Nanobody replacements against a DUF4352 domain-containing protein

The target was a DUF4352 domain-containing protein from Dermacoccaceae: MCEDTGSYTIDRGSVSAKPLNTVQKGKGIGGTIDISFGQPTLDTSSGNSFFPGEGMQTVIYPVTLKLSDGDFFTASYLKFGLTDQSGNPCKADVLNAVISGSDKLDVESLSPGDTLTKKLAFAVPVGADLSKYSLVFNDDSNGDAEVAWTAK

The starting nanobody, numbered sequentially rather than by an antibody scheme, was: QVQLVESGGGSVQAGGSLRLSCAASGNTSSIKILGWFRQAPGKEREGVAALVVLDGSTYYADSVKGRFTVSLDNAKNTVYLQMNSLKPEDTALYYCAADLKFSSGSGRTPFEFDYWGQGTQVTVSA

Computed backbone of the complex, before any changes:
């Protein structure tokens, strides 16, 4: 099962998950972004002694963000998560063990008209059924998901 | 520039505990990751534990999970490694390291961190 012990985790909550290909809106203090995810890929060979860990593999999602209303949005990998079938948050590749720092969604500022495509990566058990997982968004980086997608 | 000074190493019998400290000085506000590494004679350096400063998340090598705990005192710029249930195979020179840019290698090689301490010896006898 997934396990993330960081101070900022997003719980699955009760929001309905939409299909992975659905563009959904994320609201922030300065504006609203359109969020879309690409199809996941699995990486079974990369990593290091810290991540993804024994019995785990890495799932990688392209994510595209576009500021669709307002003056700004501060994106961060902390505002996104992956939760397993039981709602447990999955560990993210914050240490860049699998995806490079330049590809990863780090702290990014979007202005009107900006579109940003980056990657998010998470540790999942080998053999995980991603159709039972959810991608989640919360602008505060903590608490129940405000928006969710099926992870496959 | 970041300077790292480890302390707390020593000799202990198997089953014992030690706490290592690593005091960071200099440009510490730029540190993104603090880590503990170890190297036994004739072996490659390996990662032991890491802590991400931004969110407090911790990472451990599988060989030490449940026995070692990494923690950070931000006020003192000091990272700790609590080592419990020590085994002879934990014998090594332990290094503190700091990374300012989230740099890492792919695969199974140790992390390439920006700054390293001089190391502190831990010896665990049977």
């Amino acid at each position: 099962m997934c396990e993330d012990t960081g101070s900022y985790t997003i719980d699955r909550g009760s929001v309905s998950a939409k299909p992975l290909n659905t563009v959904q809106k994320g609201k922030g203090i300065g504006g609203t972004i359109d969020i879309s995810f690409g199809q996941p890929t699995l990486d079974t060979s990369s990593g290091n002694s810290f991540f993804p860990g024994e019995g785990m593999q890495t799932v990688i999602y392209p994510v595209t963000l576009k500021l669709s209303d307002g003056d700004f949005f501060t994106a961060s990998y902390l505002k996104f998560g992956l939760t397993d079938q039981s709602g447990n948050p999955c560990k993210a590749d914050v240490l860049n063990a699998v995806i490079s720092g330049s590809d990863k969604l780090d702290v990014e500022s979007l202005s009107p008209g900006d579109t940003l495509t980056k990657k998010l990566a998470f540790a999942v058990p080998v053999g995980a059924d991603l159709s039972k997982y959810s991608l989640v968004f919360n602008d505060d980086s903590n608490g129940d998901a405000e928006v969710a997608w099926t992870a496959k | 520039q970041v300077q790292l000074v480890e302390s707390g190493g020593g000799s202990v019998q198997a089953g014992g505990s030690l706490r290592l400290s690593c005091a960071a000085s200099g440009n510490t506000s730029s540190i993104k990751i603090l880590g503990w590494f170890r190297q036994a004679p004739g072996k490659e350096r390996e990662g032991v534990a890491a802590l991400v400063v931004l969110d407090g998340s911790t990472y451990y090598a599988d060989s030490v999970k449940g026995r070692f705990t990494v923690s950070l005192d931000n006020a003192k710029n000091t990272v700790y490694l609590q080592m419990n249930s020590l085994k002879p195979e934990d014998t090594a020179l332990y290094y503190c390291a700091a990374d300012l840019k989230f740099s890492s290698g792919s695969g199974r090689t140790p992390f390439e961190f920006d700054y390293w301490g001089q190391g502190t010896q831990v010896t665990v006898s049977a």

All structures and binding effects were computed, not measured.

1. In the Ser104→Met + Ser106→Tyr + Phe111→Tyr mutant, predicted recognition of the target was poorer. In the template, the best design so far, these CDR3 serines contributed little, while Phe111 lay against target Asn48, Phe50 and Leu95. An added hydroxyl might suit that largely greasy patch badly, but the mutant could not be placed reliably, leaving the cause open.

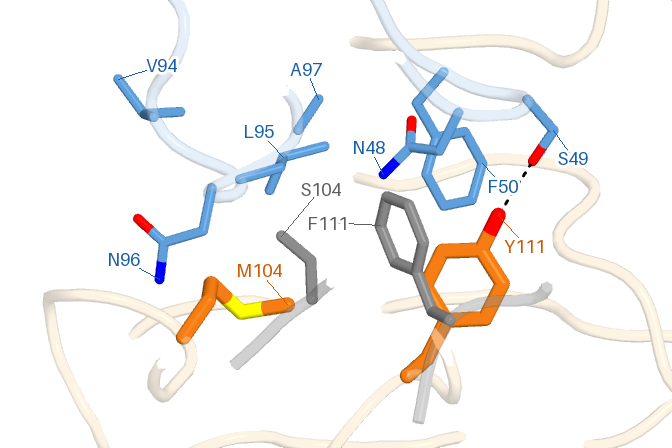
Phe111→Tyr and Ser104→Met near target Asn48, Phe50, Leu95 and Asn96, with old side chains gray, new ones orange and target residues blue. Dashes in these pictures mark polar contacts in a single prediction; the text follows the consensus of the predictions, so the two can differ.

2. If Ala50→Trp + Tyr59→Glu were made in CDR2, binding would probably be severely compromised. Ala50 had touched target Phe50, while Tyr59 had rested against target Phe50, Lys91 and Leu95 and hydrogen-bonded to the Ala92 backbone. No credible complex emerged. Tryptophan may have crowded the site, and glutamate could hardly replace an aromatic face.

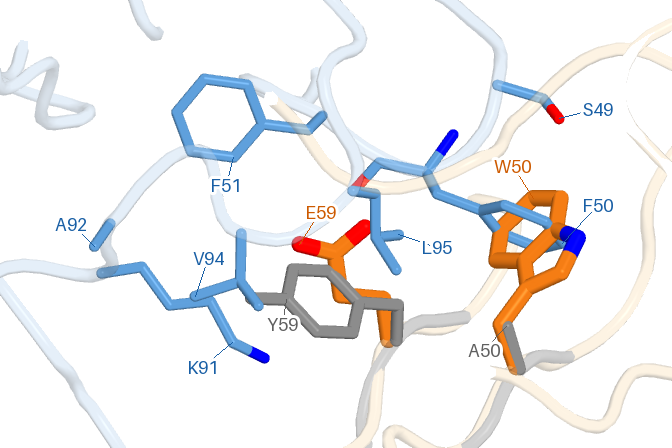
Ala50→Trp and Tyr59→Glu, laid onto the template's pose, near target Phe50, Lys91, Ala92 and Leu95.

3. The sequence containing Asp55→Leu + Phe102→Asn + Gly105→Thr was predicted to bind more loosely. CDR2's Asp55 had made backbone hydrogen bonds with target Ser7 and nestled against Tyr8 and Leu78. In CDR3, Phe102 had contacted target Val94 and Asn96, while Gly105 had no lasting partner. With the mutant's placement uncertain, no single replacement could be blamed.

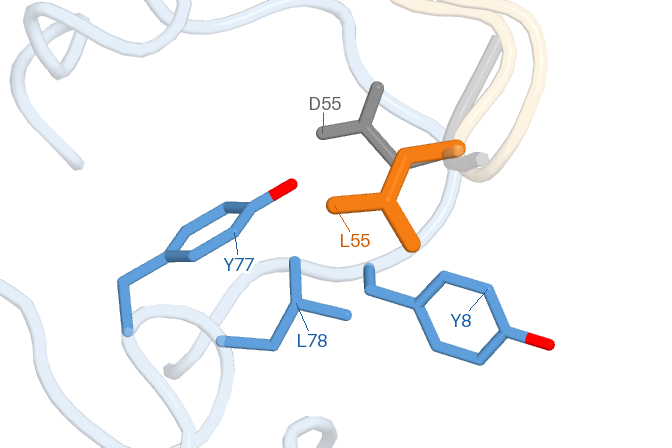
Asp55→Leu, laid onto the template's pose, beside target Tyr8, Tyr77 and Leu78.

4. In the Val52→Ile + Phe102→Lys mutant, predicted recognition was essentially intact. The longer Ile52 in CDR2 kept target Val94 and also reached Leu95, whereas Lys102 gave up the phenylalanine's contacts. Elsewhere, binder Tyr59 gained target Val94, but Leu54 lost target Tyr77 and Thr58 its bond to target Lys91. Gains and losses may have cancelled, and the template was kept.

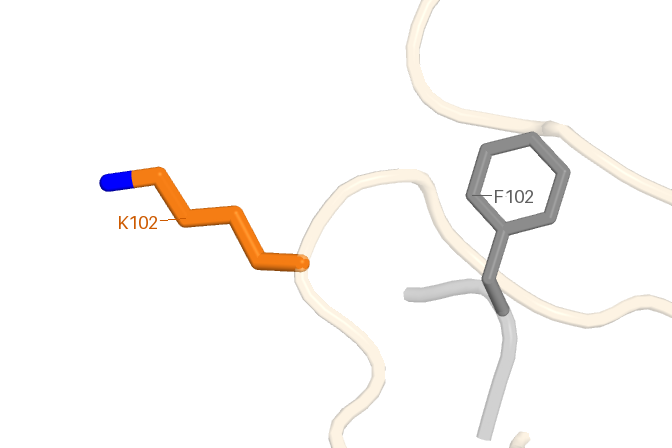
Phe102→Lys, with the old binder laid onto the new pose and no target residue close enough to draw.

5. If Ile33→Val + Ala50→Thr + Leu54→Tyr were made, binding would probably be badly compromised. All had made nonpolar contacts: Ile33 in CDR1 with target Leu95, Ala50 with target Phe50, and Leu54 with target Tyr77 and Leu78 in a helix. The mutant found no dependable binding position. Added bulk and polarity at 50 or 54 offered a plausible explanation.

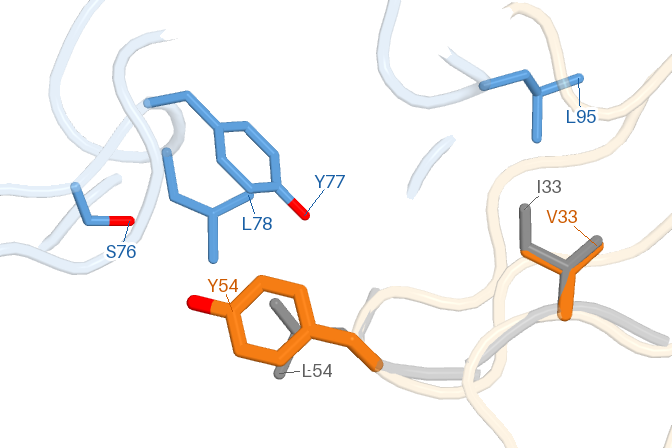
Leu54→Tyr and Ile33→Val, laid onto the template's pose, near target Tyr77, Leu78 and Leu95.

6. The sequence containing Gly107→Asp was predicted to bind more tightly and became the template. This CDR3 residue shifted from grazing target Asn48 and Ala97 to grazing Ser100 and Gly101. Binder Ser106 gained a backbone hydrogen bond with target Gly101, and Pro110 met target Leu95, although Asp55 and Phe102 each lost a backbone bond. Replacing a flexible glycine may have settled the loop more favorably.

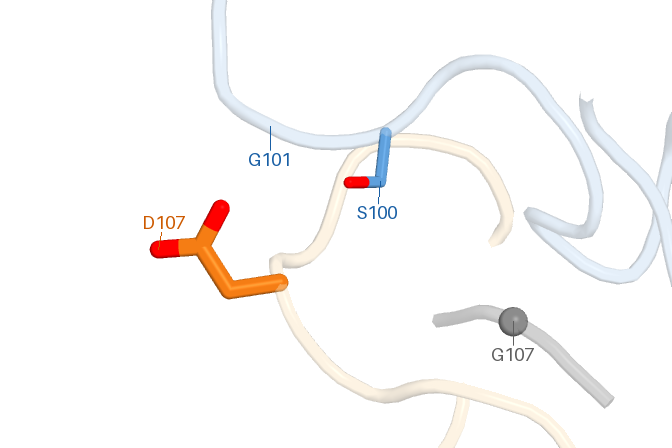
Gly107→Asp near target Ser100 and Gly101, with the old binder laid onto the new pose.

7. In the Ser57→Val + Phe102→Leu mutant, predicted recognition was better, and both replacements were carried forward. Ser57 in CDR2 had only brushed target Gly6 and Ser7; valine sat firmly against Gly6, and nearby binder Asp55 regained its lost bond to Ser7. Leu102 traded target Val94, Leu95 and Asn96 for Tyr77, while binder Ser106 lost its new bond. Snugger CDR2 packing may have helped, though neither replacement was tested alone.

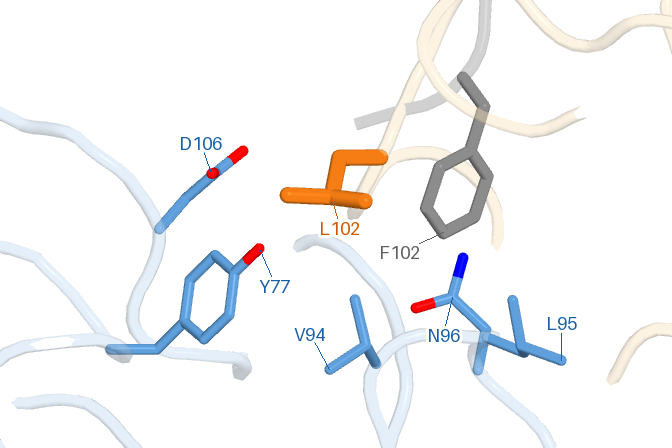
Phe102→Leu among target Tyr77, Val94, Leu95 and Asn96.

8. If Ile33→Val alone were made, binding would probably be untouched. Valine, one carbon shorter, still reached target Leu95, so either branched side chain seemed adequate. This also suggested that the other replacements had caused the loss in mutant 5. The template stayed.

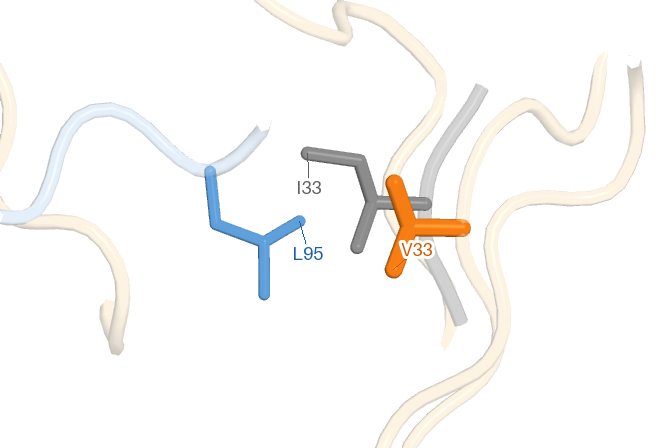
Ile33→Val beside target Leu95.

9. The sequence containing Val52→Ile + Ser104→Gln was predicted to bind with about unchanged tightness. Ile52 again added target Leu95 to Val94, Gln104 only skimmed target Asn96 and Gly101, and binder Leu102 gained a backbone bond to Asn96. The extra contacts brought no evident benefit, and neither replacement was retained.

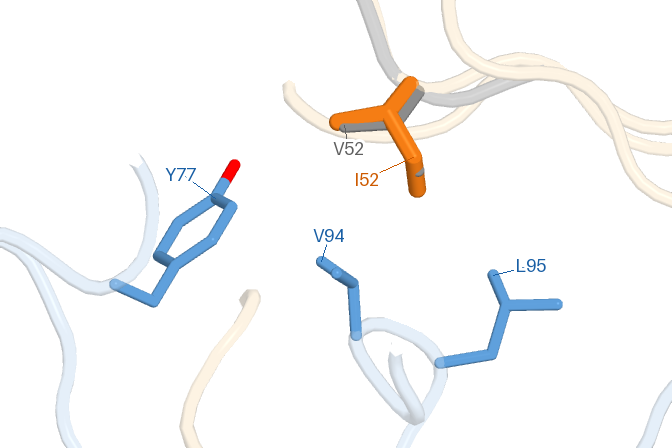
Val52→Ile near target Tyr77, Val94 and Leu95.

10. In the Ala50→Tyr + Val57→Thr mutant, predicted recognition was much poorer. Ala50 had faced target Phe50 and Val57 target Gly6, but the mutant gave no trustworthy complex. Threonine resembles valine in shape, so suspicion fell on the tyrosine. Tryptophan, threonine and tyrosine at 50 had all accompanied large losses, suggesting little room there, although each came with other replacements.

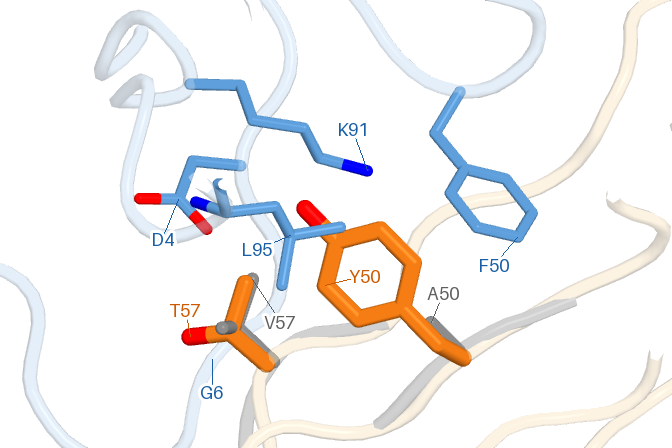
Ala50→Tyr and Val57→Thr, laid onto the template's pose, near target Gly6, Phe50 and Leu95.

11. If Ser106→Phe + Arg108→Tyr were made, binding would probably be heavily compromised. The original CDR3 residues had only light contact with target Gly101 and Asn96, respectively, which could not explain so large a loss. The aromatic rings may have disturbed the loop, but there was no reliable structure to confirm it.

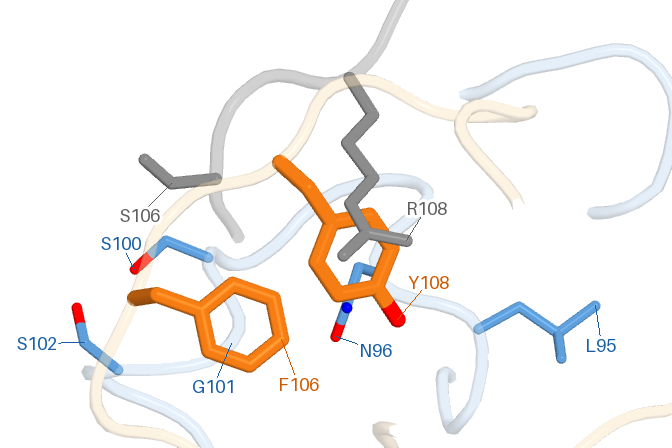
Ser106→Phe and Arg108→Tyr, laid onto the template's pose, near target Asn96, Ser100, Gly101 and Ser102.

12. The sequence containing Thr109→Asp + Phe111→Leu + Phe113→Trp was predicted to bind more tightly and became the template. Leu111 preserved the contacts with target Asn48 and Phe50, Trp113 newly edged up to Phe50, and position 109 remained unengaged. Binder Asp107 now hydrogen-bonded to target Ser100 and Ser102, while Leu102 left target Tyr77. A smaller residue at 111 may have let CDR3 fit better around target Phe50, but the credit could not be divided.

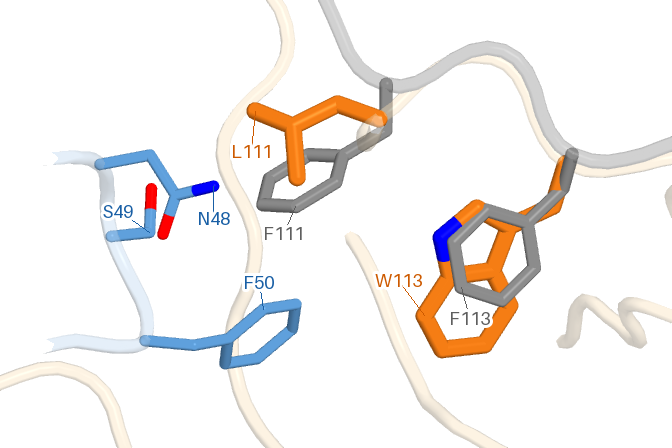
Phe111→Leu and Phe113→Trp near target Asn48, Ser49 and Phe50.

13. In the Leu102→Arg + Ser103→Gln + Asp107→Gly mutant, predicted recognition was far poorer. Leu102 had been resting on target Val94. Arginine kept that contact and added Tyr77, hydrogen bonds to Val94 and Asn96, and a salt bridge with target Asp106, though it approached the like-charged target Lys104. Gln103 stayed peripheral, and Gly107 lost the bonds to target Ser100 and Ser102. Together with mutant 6, this suggested that Asp107 mattered more than the arginine's new contacts.

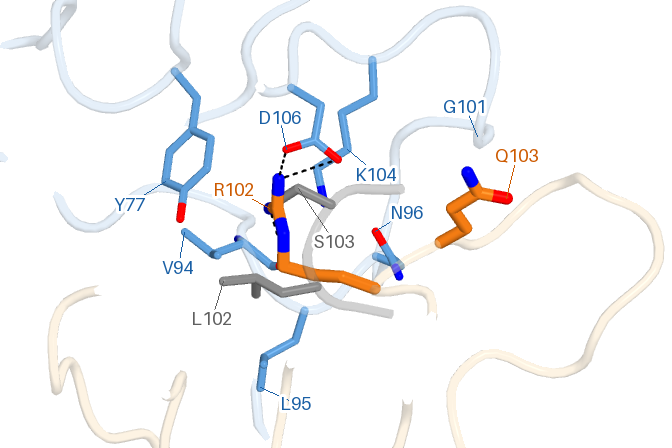
Leu102→Arg and Ser103→Gln near target Tyr77, Val94, Asn96, Lys104 and Asp106.

14. If Ile33→Val + Lys101→Gly were made, binding would probably be improved, and this pair entered the template. Val33 kept target Leu95, binder position 101 had no stable partner before or after, and Leu102 lost target Val94. These contacts did not explain the gain. Since Ile33→Val had been neutral on an earlier template, the glycine was the likelier cause, perhaps by relaxing CDR3.

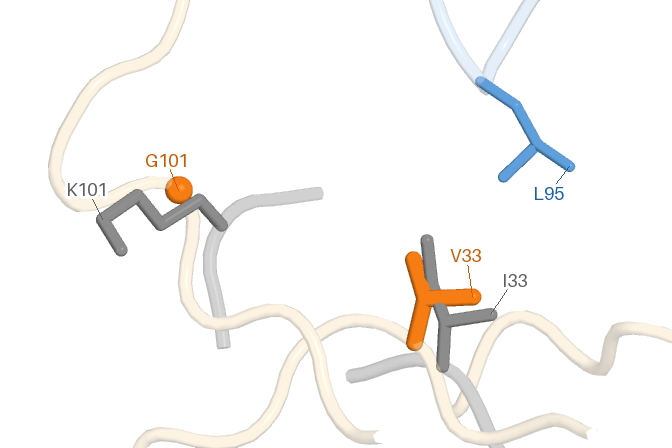
Ile33→Val and Lys101→Gly, with target Leu95.

15. The sequence containing Leu102→Tyr + Ser106→Arg + Leu111→Phe was predicted to bind more loosely and was set aside. Previously unengaged, positions 102 and 106 now reached the target, tyrosine meeting Asp106 and arginine brushing Gly101 and Ser102. Phe111 kept target Asn48 and Phe50, but binder Trp113 lost its hold on Phe50. The restored ring may have displaced the tryptophan, though it was not tested alone.

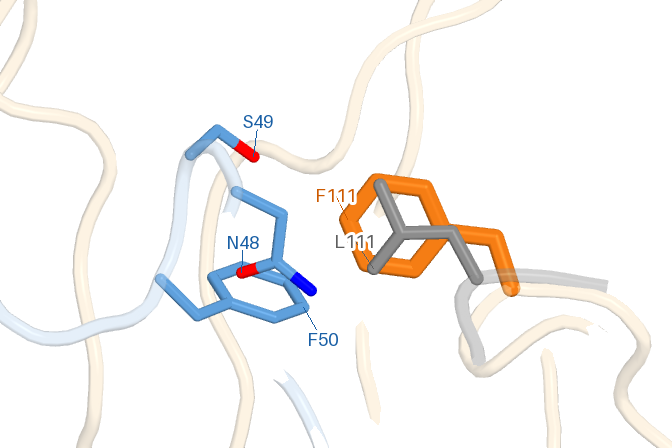
Leu111→Phe beside target Asn48, Ser49 and Phe50.

The best design was mutant 14, with a confidently modelled interface and far better predicted binding than the start. It carried Ile33→Val + Ser57→Val + Lys101→Gly + Phe102→Leu + Gly107→Asp + Thr109→Asp + Phe111→Leu + Phe113→Trp.

Its sequence was: QVQLVESGGGSVQAGGSLRLSCAASGNTSSIKVLGWFRQAPGKEREGVAALVVLDGVTYYADSVKGRFTVSLDNAKNTVYLQMNSLKPEDTALYYCAADLGLSSGSDRDPLEWDYWGQGTQVTVSA

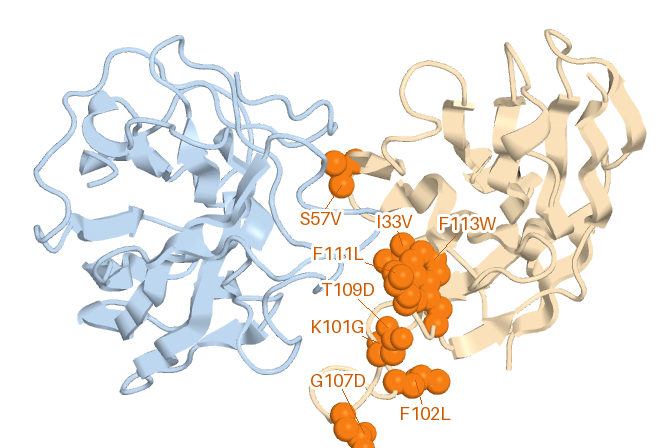
The final complex, with the target pale blue, the binder pale orange and side chains that differ from the start as orange spheres.

For this target, the predictions favored nonpolar cover for Phe50 and Leu95, both in loops. Target Phe50 was surrounded by framework Phe37, a small Ala50, aromatic Tyr59, Leu111 and Trp113. Target Leu95 accepted valine or isoleucine at binder position 33, alongside Tyr59, which also bonded to the target's Ala92 backbone.

Around that core, the favored binder kept Leu54 and Asp55 against target Leu78, a compact Val57 against target Gly6, and backbone hydrogen bonds from Gly47, Asp55 and Thr58 to target Ser49, Ser7 and Lys91. In CDR3, the predictions favored glycine at 101 and aspartate at 107, although neither was a main contact in the final complex, while position 102 supplied no consistent anchor.

The changes to avoid, all inferred from combined replacements, were enlarging Ala50, giving up Tyr59, putting bulky residues at 106 and returning 107 to glycine. Extra contacts alone did not ensure better predicted binding.